# Fitting a minibinder to an AsnC/Lrp ligand-binding domain

A phenylalanine sat on a strand of the target, an AsnC/Lrp transcription regulator ligand-binding domain protein, forming a greasy patch with nearby leucines. A 65-residue minibinder met that patch mainly with its first helix and its third and fourth strands.

Target sequence: MDELLKLLRGDASLTPGQIAARLDRDEAEVNSQIKSLEDEGVILGYRTIINEDKLEVDLVRAVIEVKITPEREGGFDRLAARIAKFDEVHSCYLMSGGYDLMVVVEGSDLKAVSSFVSEKLATIQGVISTVTHFMLKPYKEQGVLIGGEFSDEKLAVSP

Starting binder: HRRRLSNKEILFEMRDAAREVFRTGQSIRLRLNDLRVLVRLEGGQPAAQITFPDGMPHTTPFYFQ

This is the structural model for those sequences.
Amino acid sequence: MDELLKLLRGDASLTPGQIAARLDRDEAEVNSQIKSLEDEGVILGYRTIINEDKLEVDLVRAVIEVKITPEREGGFDRLAARIAKFDEVHSCYLMSGGYDLMVVVEGSDLKAVSSFVSEKLATIQGVISTVTHFMLKPYKEQGVLIGGEFSDEKLAVSP
Amino acid sequence: HRRRLSNKEILFEMRDAAREVFRTGQSIRLRLNDLRVLVRLEGGQPAAQITFPDGMPHTTPFYFQ
């Protein structure tokens, strides 16, 4: 993996000037390199990781196990691509094991998630079954710890 | 006076009920805002069946930790 990509993967807030300083490169060269990586589709986007508990945000997130019909012609990729296009879907992975796709969705409440499953996901031709697991609490996202370390005290175990 | 529960509070109420069902084996019925929830053992694991006011029931497992 390119040194520039390693820096951005670790901290996407680094400016081209900061990257140039760390890599002993010209800033104009770094700008051009970043632009090229974006144009080539190597860099697909940037995301801020937010501790939503501190914002009083009240969203519902769920992990859905999806089992699909064994397919004869590109069925996994075509069906997964269709599922991934729903705005409710935040992640979609092809899995080894007892189910085929792991689909992460987000909604404004439990009904929004349940309705997405019953009306949009389970109705797709080729979807055999779904199992919904509501996410209670995130502890780590993309390598970033959520909460805990920003507390003024040690983690407490709740009964 | 009734206080409307947040989504997080609803989920944790269901989780707490699931822990109790796992401990006792006895099913628990909850009313959480406009939701009716039945928590019971299914195959030895707690699961919640959620009935929305105008929707079909939705079942979600709660694996006890």
């Amino acid at each position: 993996m390119d040194e520039l990509l390693k820096l951005l993967r670790g901290d996407a807030s680094l400016t081209p000037g900061q990257i140039a300083a760390r890599l002993d490169r010209d800033e104009a060269e770094v700008n051009s390199q970043i632009k090229s990586l974006e144009d080539e589709g190597v860099i697909l986007g940037y995301r801020t990781i937010i501790n939503e508990d501190k914002l009083e945000v009240d969203l519902v997130r769920a992990v859905i196990e999806v089992k699909i019909t064994p397919e004869r012609e590109g069925g996994f990729d075509r069906l997964a691509a269709r599922i991934a296009k729903f705005d409710e879907v935040h992640s979609c992975y092809l899995m080894s094991g007892g189910y085929d796709l792991m689909v992460v969705v987000e909604g404004s409440d439990l009904k929004a998630v349940s309705s997405f499953v019953s009306e949009k996901l389970a109705t797709i031709q080729g979807v055999i079954s779904t199992v919904t697991h509501f996410m209670l609490k995130p502890y780590k996202e993309q390598g970033v710890l959520i909460g805990g370390e920003f507390s003024d005290e040690k983690l407490a175990v709740s009964p | 006076h009734r206080r409307r529960l947040s989504n997080k509070e609803i989920l944790f109420e269901m989780r707490d009920a699931a822990r109790e069902v796992f401990r006792t084996g006895q099913s628990i019925r909850l009313r959480l805002n406009d939701l009716r929830v039945l928590v019971r053992l299914e195959g030895g694991q707690p699961a919640a069946q959620i009935t929305f006011p105008d929707g079909m029931p939705h079942t979600t497992p709660f694996y006890f930790q």

That phenylalanine was the target's F134, and the leucines were L110 and L136. Each variant below was compared with the parent sequence, meaning the best design up to that point. All structures and binding effects were computed, and none was measured.

## 1. F12M and F52R

The binder's F12, on the helix, touched target L136, while F52, on the third strand, lay against target L110, K111 and S114. Together, these swaps were predicted to hurt binding badly. No reliable bound arrangement emerged. Putting a charge beside the target's leucine may have been costly, though neither swap was tested alone.

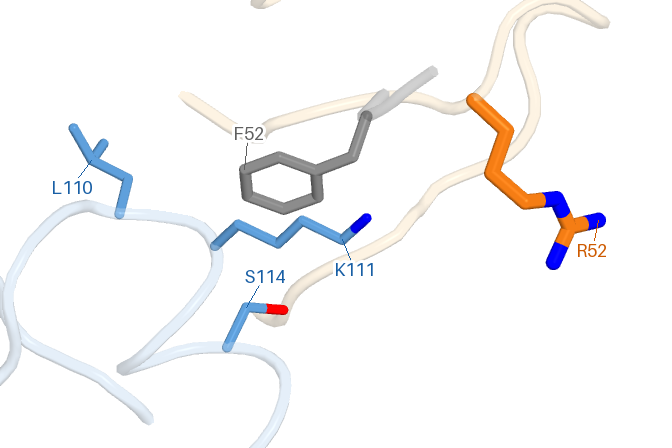
F52R overlaid on the earlier design's pose near target L110, K111 and S114, with the old side chain gray, the new one orange and target residues blue. Only one of the repeated predictions is pictured each time, with dashes for its possible hydrogen bonds; a bond that most other predictions lack is treated as absent in the text.

## 2. I10V and D54E

Binder helix residue I10 touched target L110, and loop residue D54 had no steady partner. Relative to the parent sequence, predicted binding was about the same. The smaller valine still reached L110. E54 gained a hydrogen bond involving backbone with target K111, while binder K8 lost one with target D58, perhaps an even trade. Neither swap was kept.

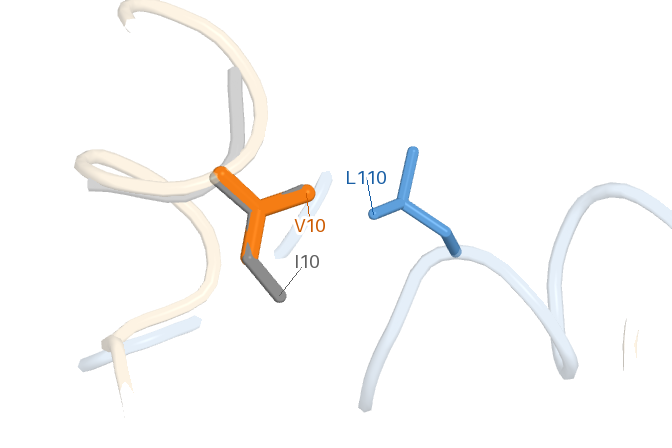
I10V beside target L110.

## 3. R15Y and Q26R

R15, on the binder's helix, rested against target L136, while Q26 sat in a loop without lasting target contact. The prediction classed this variant as affinity-enhancing, and it became the parent sequence.

Y15 still touched L136, and R26 remained unengaged. Elsewhere, binder D54 gained a salt bridge to target K111, and binder M56 settled against target S114. An aromatic ring plausibly suited the leucine better than arginine had, but the two swaps were not separated.

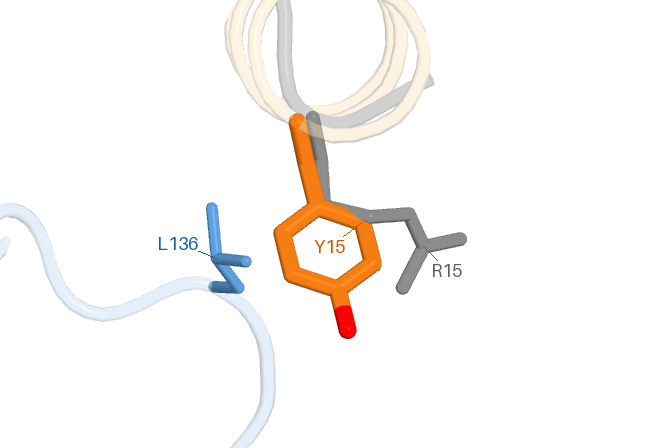
R15Y beside target L136.

## 4. H58M

On the binder's fourth strand, H58 hydrogen-bonded to target S114 and T132 and pressed against both, as well as V117 and F134. The computed verdict on H58M was an equivalent binder, so histidine stayed. Methionine touched S114, T132 and F134 without the hydrogen bonds, and binder N7 and M56 lost some packing. Nonpolar bulk apparently could stand in for polar bonding here.

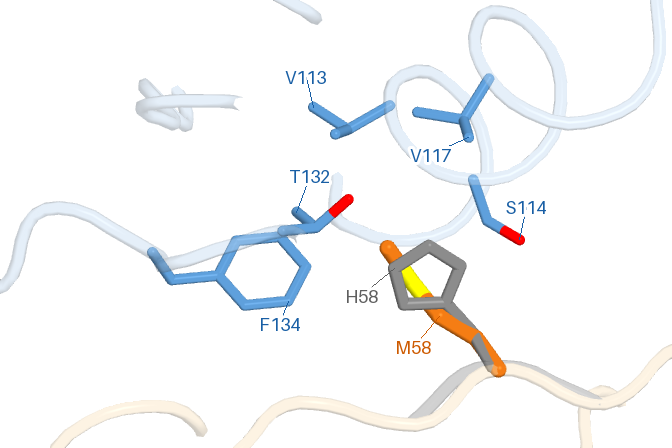
H58M among target V113, S114, V117, T132 and F134.

## 5. I10V and H58T

This variant shortened both I10, which touched target L110, and H58, which reached from the target's helix to its strand. The binder ended up with far worse predicted binding.

V10 kept its contact, but T58 had no stable partner. Binder N7 and M56 lost packing, although F62 and Y63 picked up target F134 and V131, respectively. Since I10V had been tolerated in variant 2, the likelier cause was a threonine too short to span the gap.

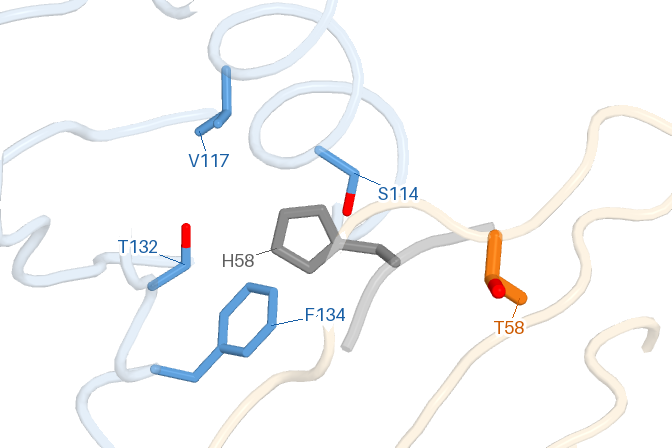
H58T with target S114, V117, T132 and F134.

## 6. T59H

T59, on the binder's fourth strand, had no regular contact with the target. The modelled consequence of T59H was preserved binding. Histidine found no partner either and was not kept. Side chains alternate faces along a strand, so this one probably pointed away from the interface.

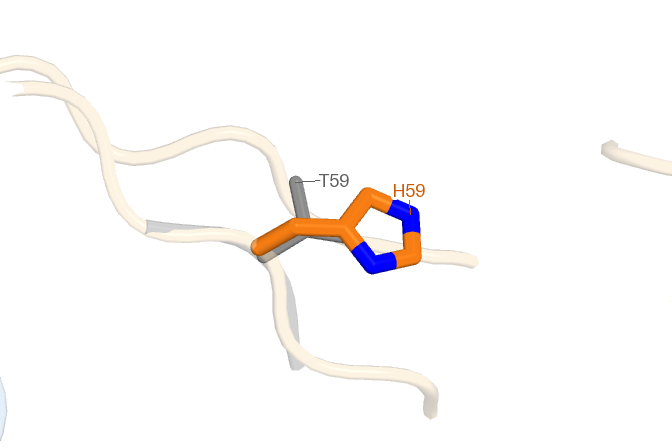
T59H, with no target residue near enough to draw.

## 7. M56L and T60L

Along the same binder strand, M56 touched target K111, S114 and S115, while T60 hydrogen-bonded to the backbone of target T132 and leaned on F134. The two leucines were predicted to hurt binding severely.

L56 lost touch with the target. L60 still met F134 but had no hydroxyl for the hydrogen bond, and binder H58 lost its T132 bond and F134 contact. Either swap could have unsettled the strand.

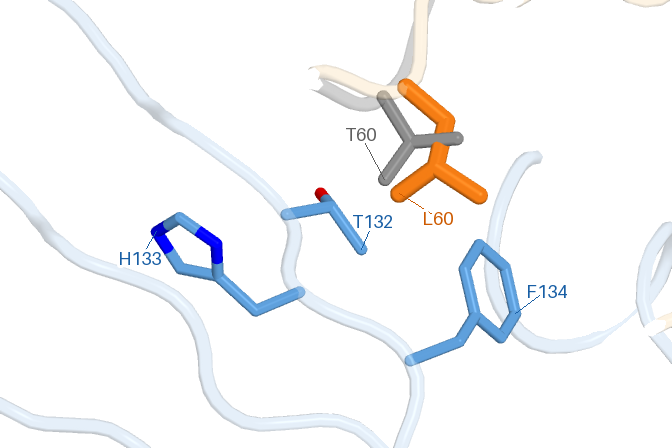
T60L beside target T132, H133 and F134.

## 8. H58D

Here aspartate replaced the binder histidine that contacted target S114, V117, T132 and F134. Relative to the parent sequence, H58D was expected to bind worse. The aspartate touched and hydrogen-bonded only to S114, and a new contact between binder F12 and target K137 did not compensate. A short, charged side chain seemed poorly suited to this partly greasy spot.

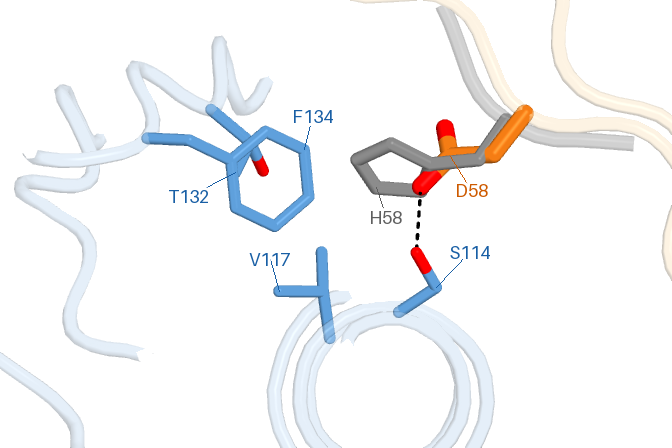
H58D with target S114, V117, T132 and F134.

## 9. P61I and Y63K

The binder's P61, on the fourth strand, touched target V131 and H133, and Y63, in the following loop, also met H133. The pair was classed as affinity-reducing in the prediction. Neither new residue held on to the target, and binder M56 lost contact with target K111 and S114. The lost packing probably mattered, but each swap's share was unclear.

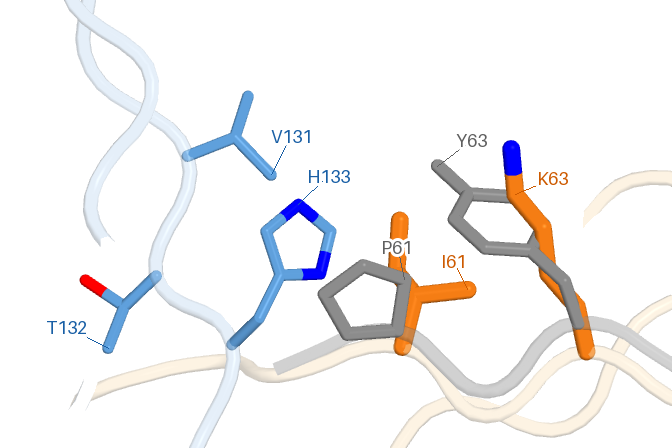
P61I and Y63K near target V131, T132 and H133.

## 10. Y15R and M56F

Binder Y15 lay on target L136, and M56 on target K111, S114 and S115. For these swaps, the computed verdict was an impaired binder. R15 kept the L136 contact, while F56 touched K111, S114 and S118, so the contacts offered no clear explanation. Undoing part of variant 3 may have contributed, as may replacing a flexible methionine with a rigid ring.

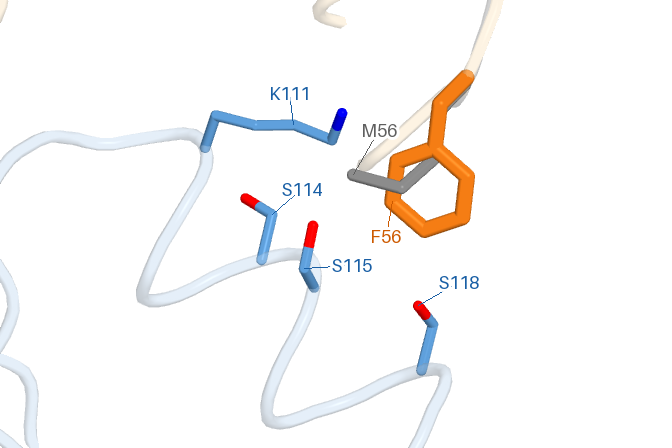
M56F beside target K111, S114, S115 and S118.

## 11. N7Y and P61Q

N7, on the binder's helix, hydrogen-bonded to target D58 and the backbone of S108, nestling against V60, D109 and L110. Binder P61 touched target V131 and H133. The predicted consequence was greatly weakened binding, with no dependable placement of the binder. A bulky tyrosine probably could not reproduce asparagine's compact polar network, although P61Q may also have contributed.

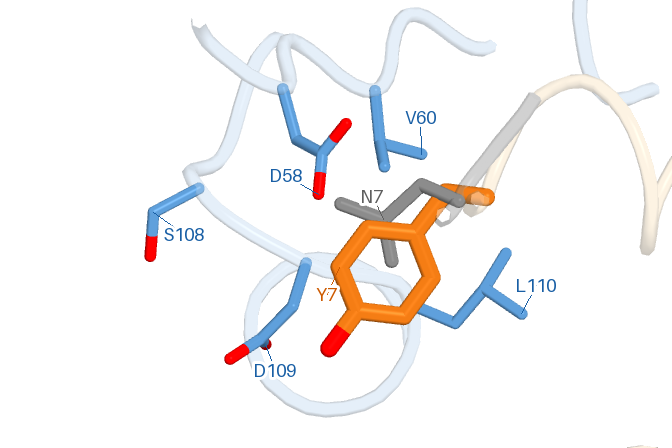
N7Y with target D58, V60, S108, D109 and L110.

## 12. H58F and Y63E

Binder H58 bridged target S114 and T132 with hydrogen bonds, and Y63 rested on target H133. These swaps were predicted to help binding, and both entered the parent sequence.

F58 covered target S114, V117, T132 and F134 without hydrogen bonds, while E63 made no steady contact. A nonpolar ring that preserved histidine's reach was a plausible reason for the gain, though an effect of Y63E could not be excluded.

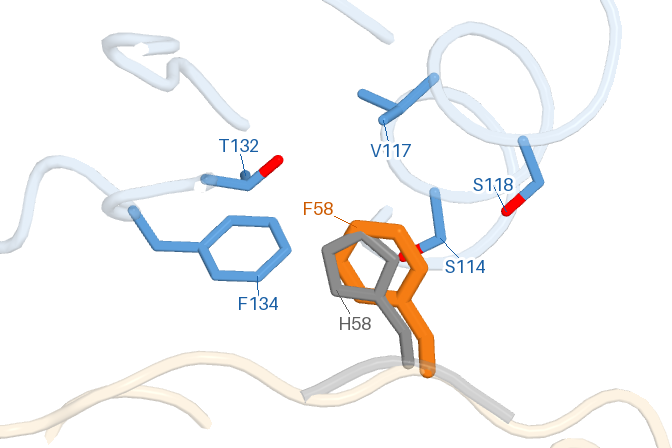
H58F among target S114, V117, S118, T132 and F134.

## 13. F12D and F58M

Binder F12 touched target L136, and the newly installed F58 touched target S114, V117, T132 and F134. Relative to the parent sequence, this variant was expected to bind about equally well, and it was not kept.

D12 disengaged, M58 lost V117, and binder K8 lost its salt bridge to target D53. New contacts from binder P61 to target H133 and from binder F62 to target L136 may have compensated. Methionine again looked workable at position 58.

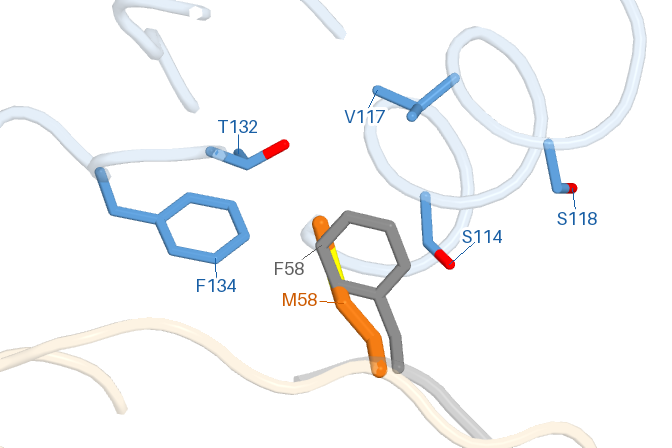
F58M among target S114, V117, S118, T132 and F134.

## 14. P61H

In the parent sequence, P61 now touched only target V131. The prediction classed P61H as affinity-enhancing, and the swap was carried forward.

H61 kept V131 and added a backbone-to-backbone hydrogen bond with target T132, plus a bond involving backbone with H133. Binder K8 regained its bond to target D58, while binder L11 lost target L136. Proline lacks a backbone NH, so replacing it may have helped the strands pair. Histidine itself may also have mattered, since isoleucine and glutamine here, each alongside another swap, had brought no gain.

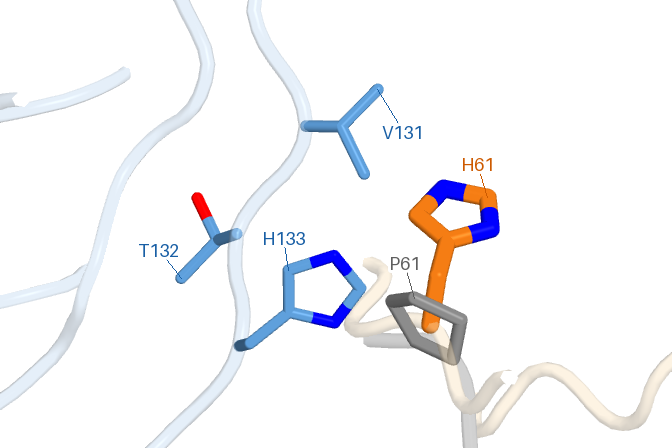
P61H beside target V131, T132 and H133.

## 15. L11R and F58L

L11, on the binder's helix, touched target L110 and F134, while F58 spanned target S114, V117, T132 and F134. The computed verdict was a severely impaired binder.

R11 kept F134 and hydrogen-bonded to the backbone of target M135 but lost L110. L58 reached only S114 and F134. Both swaps appeared to thin the hydrophobic center of the interface, so neither could take sole blame.

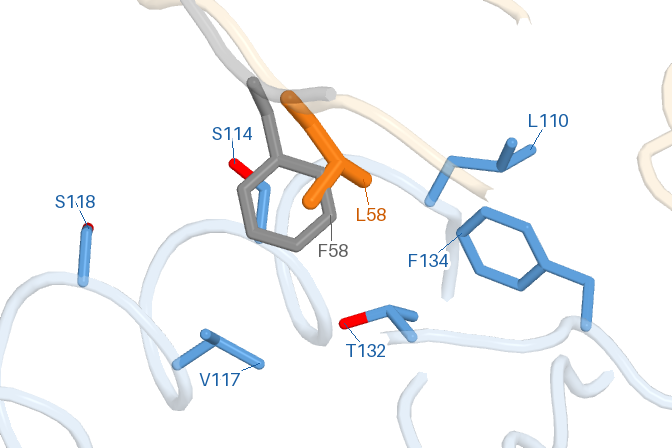
F58L with target L110, S114, V117, S118, T132 and F134.

## 16. I10E and F52Q

Binder I10 and F52 both pressed on target L110, with F52 also touching K111 and S114. With these swaps, the binder ended up far worse in predicted binding, and no trustworthy complex emerged. As in variant 1, polar side chains had been introduced around L110, probably stripping away its nonpolar cover.

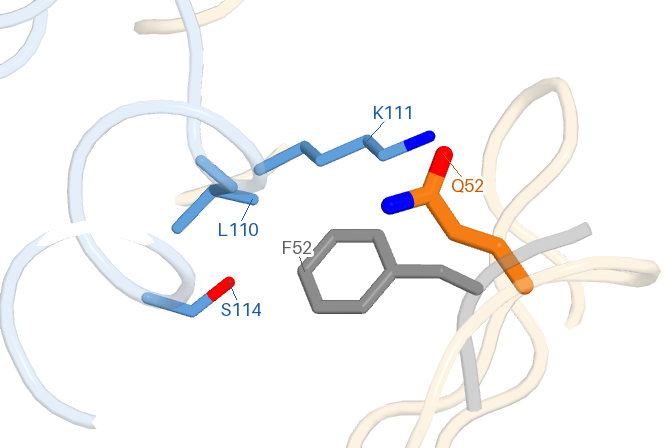
F52Q near target L110, K111 and S114.

## What this target wants from a binder

The best design was variant 14, which carried R15Y, Q26R, H58F, P61H and Y63E. It was predicted to bind far better than the start, with a confidently modelled interface.

Final binder: HRRRLSNKEILFEMYDAAREVFRTGRSIRLRLNDLRVLVRLEGGQPAAQITFPDGMPFTTHFEFQ

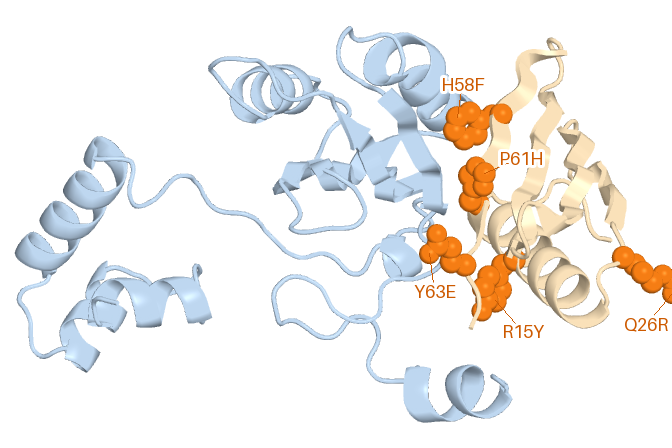
The final complex, with the target pale blue, the binder pale orange and side chains that differ from the start shown as orange spheres.

The predictions favored a hydrophobic center, with binder I10, L11 and F52 covering target L110, and binder L11 and F58 meeting target F134. Position 58 did best with a large, uncharged side chain reaching from target S114 to T132 and F134. Phenylalanine, histidine and methionine all served, whereas variants with threonine, aspartate or leucine fell behind. Near target L136, the favored designs carried Y15, while F12 seemed more negotiable.

Around that center, the predictions favored well-placed polar groups: binder N7 bonding to target D58 and S108, and binder T60 and H61 bonding along the target strand at T132 and H133. A flexible M56 lay against the target's helix, and binder K8 and D54 formed salt bridges with target D53 and K111, respectively. Binder E63 ended up near the like charge of target E65, so its inclusion was no proof of benefit.

The changes to avoid, judging mostly from paired swaps, were polar or charged replacements for the hydrophobic residues around target L110, short side chains at binder position 58, and the loss of the hydrogen-bonding side chains at binder positions 7 and 60.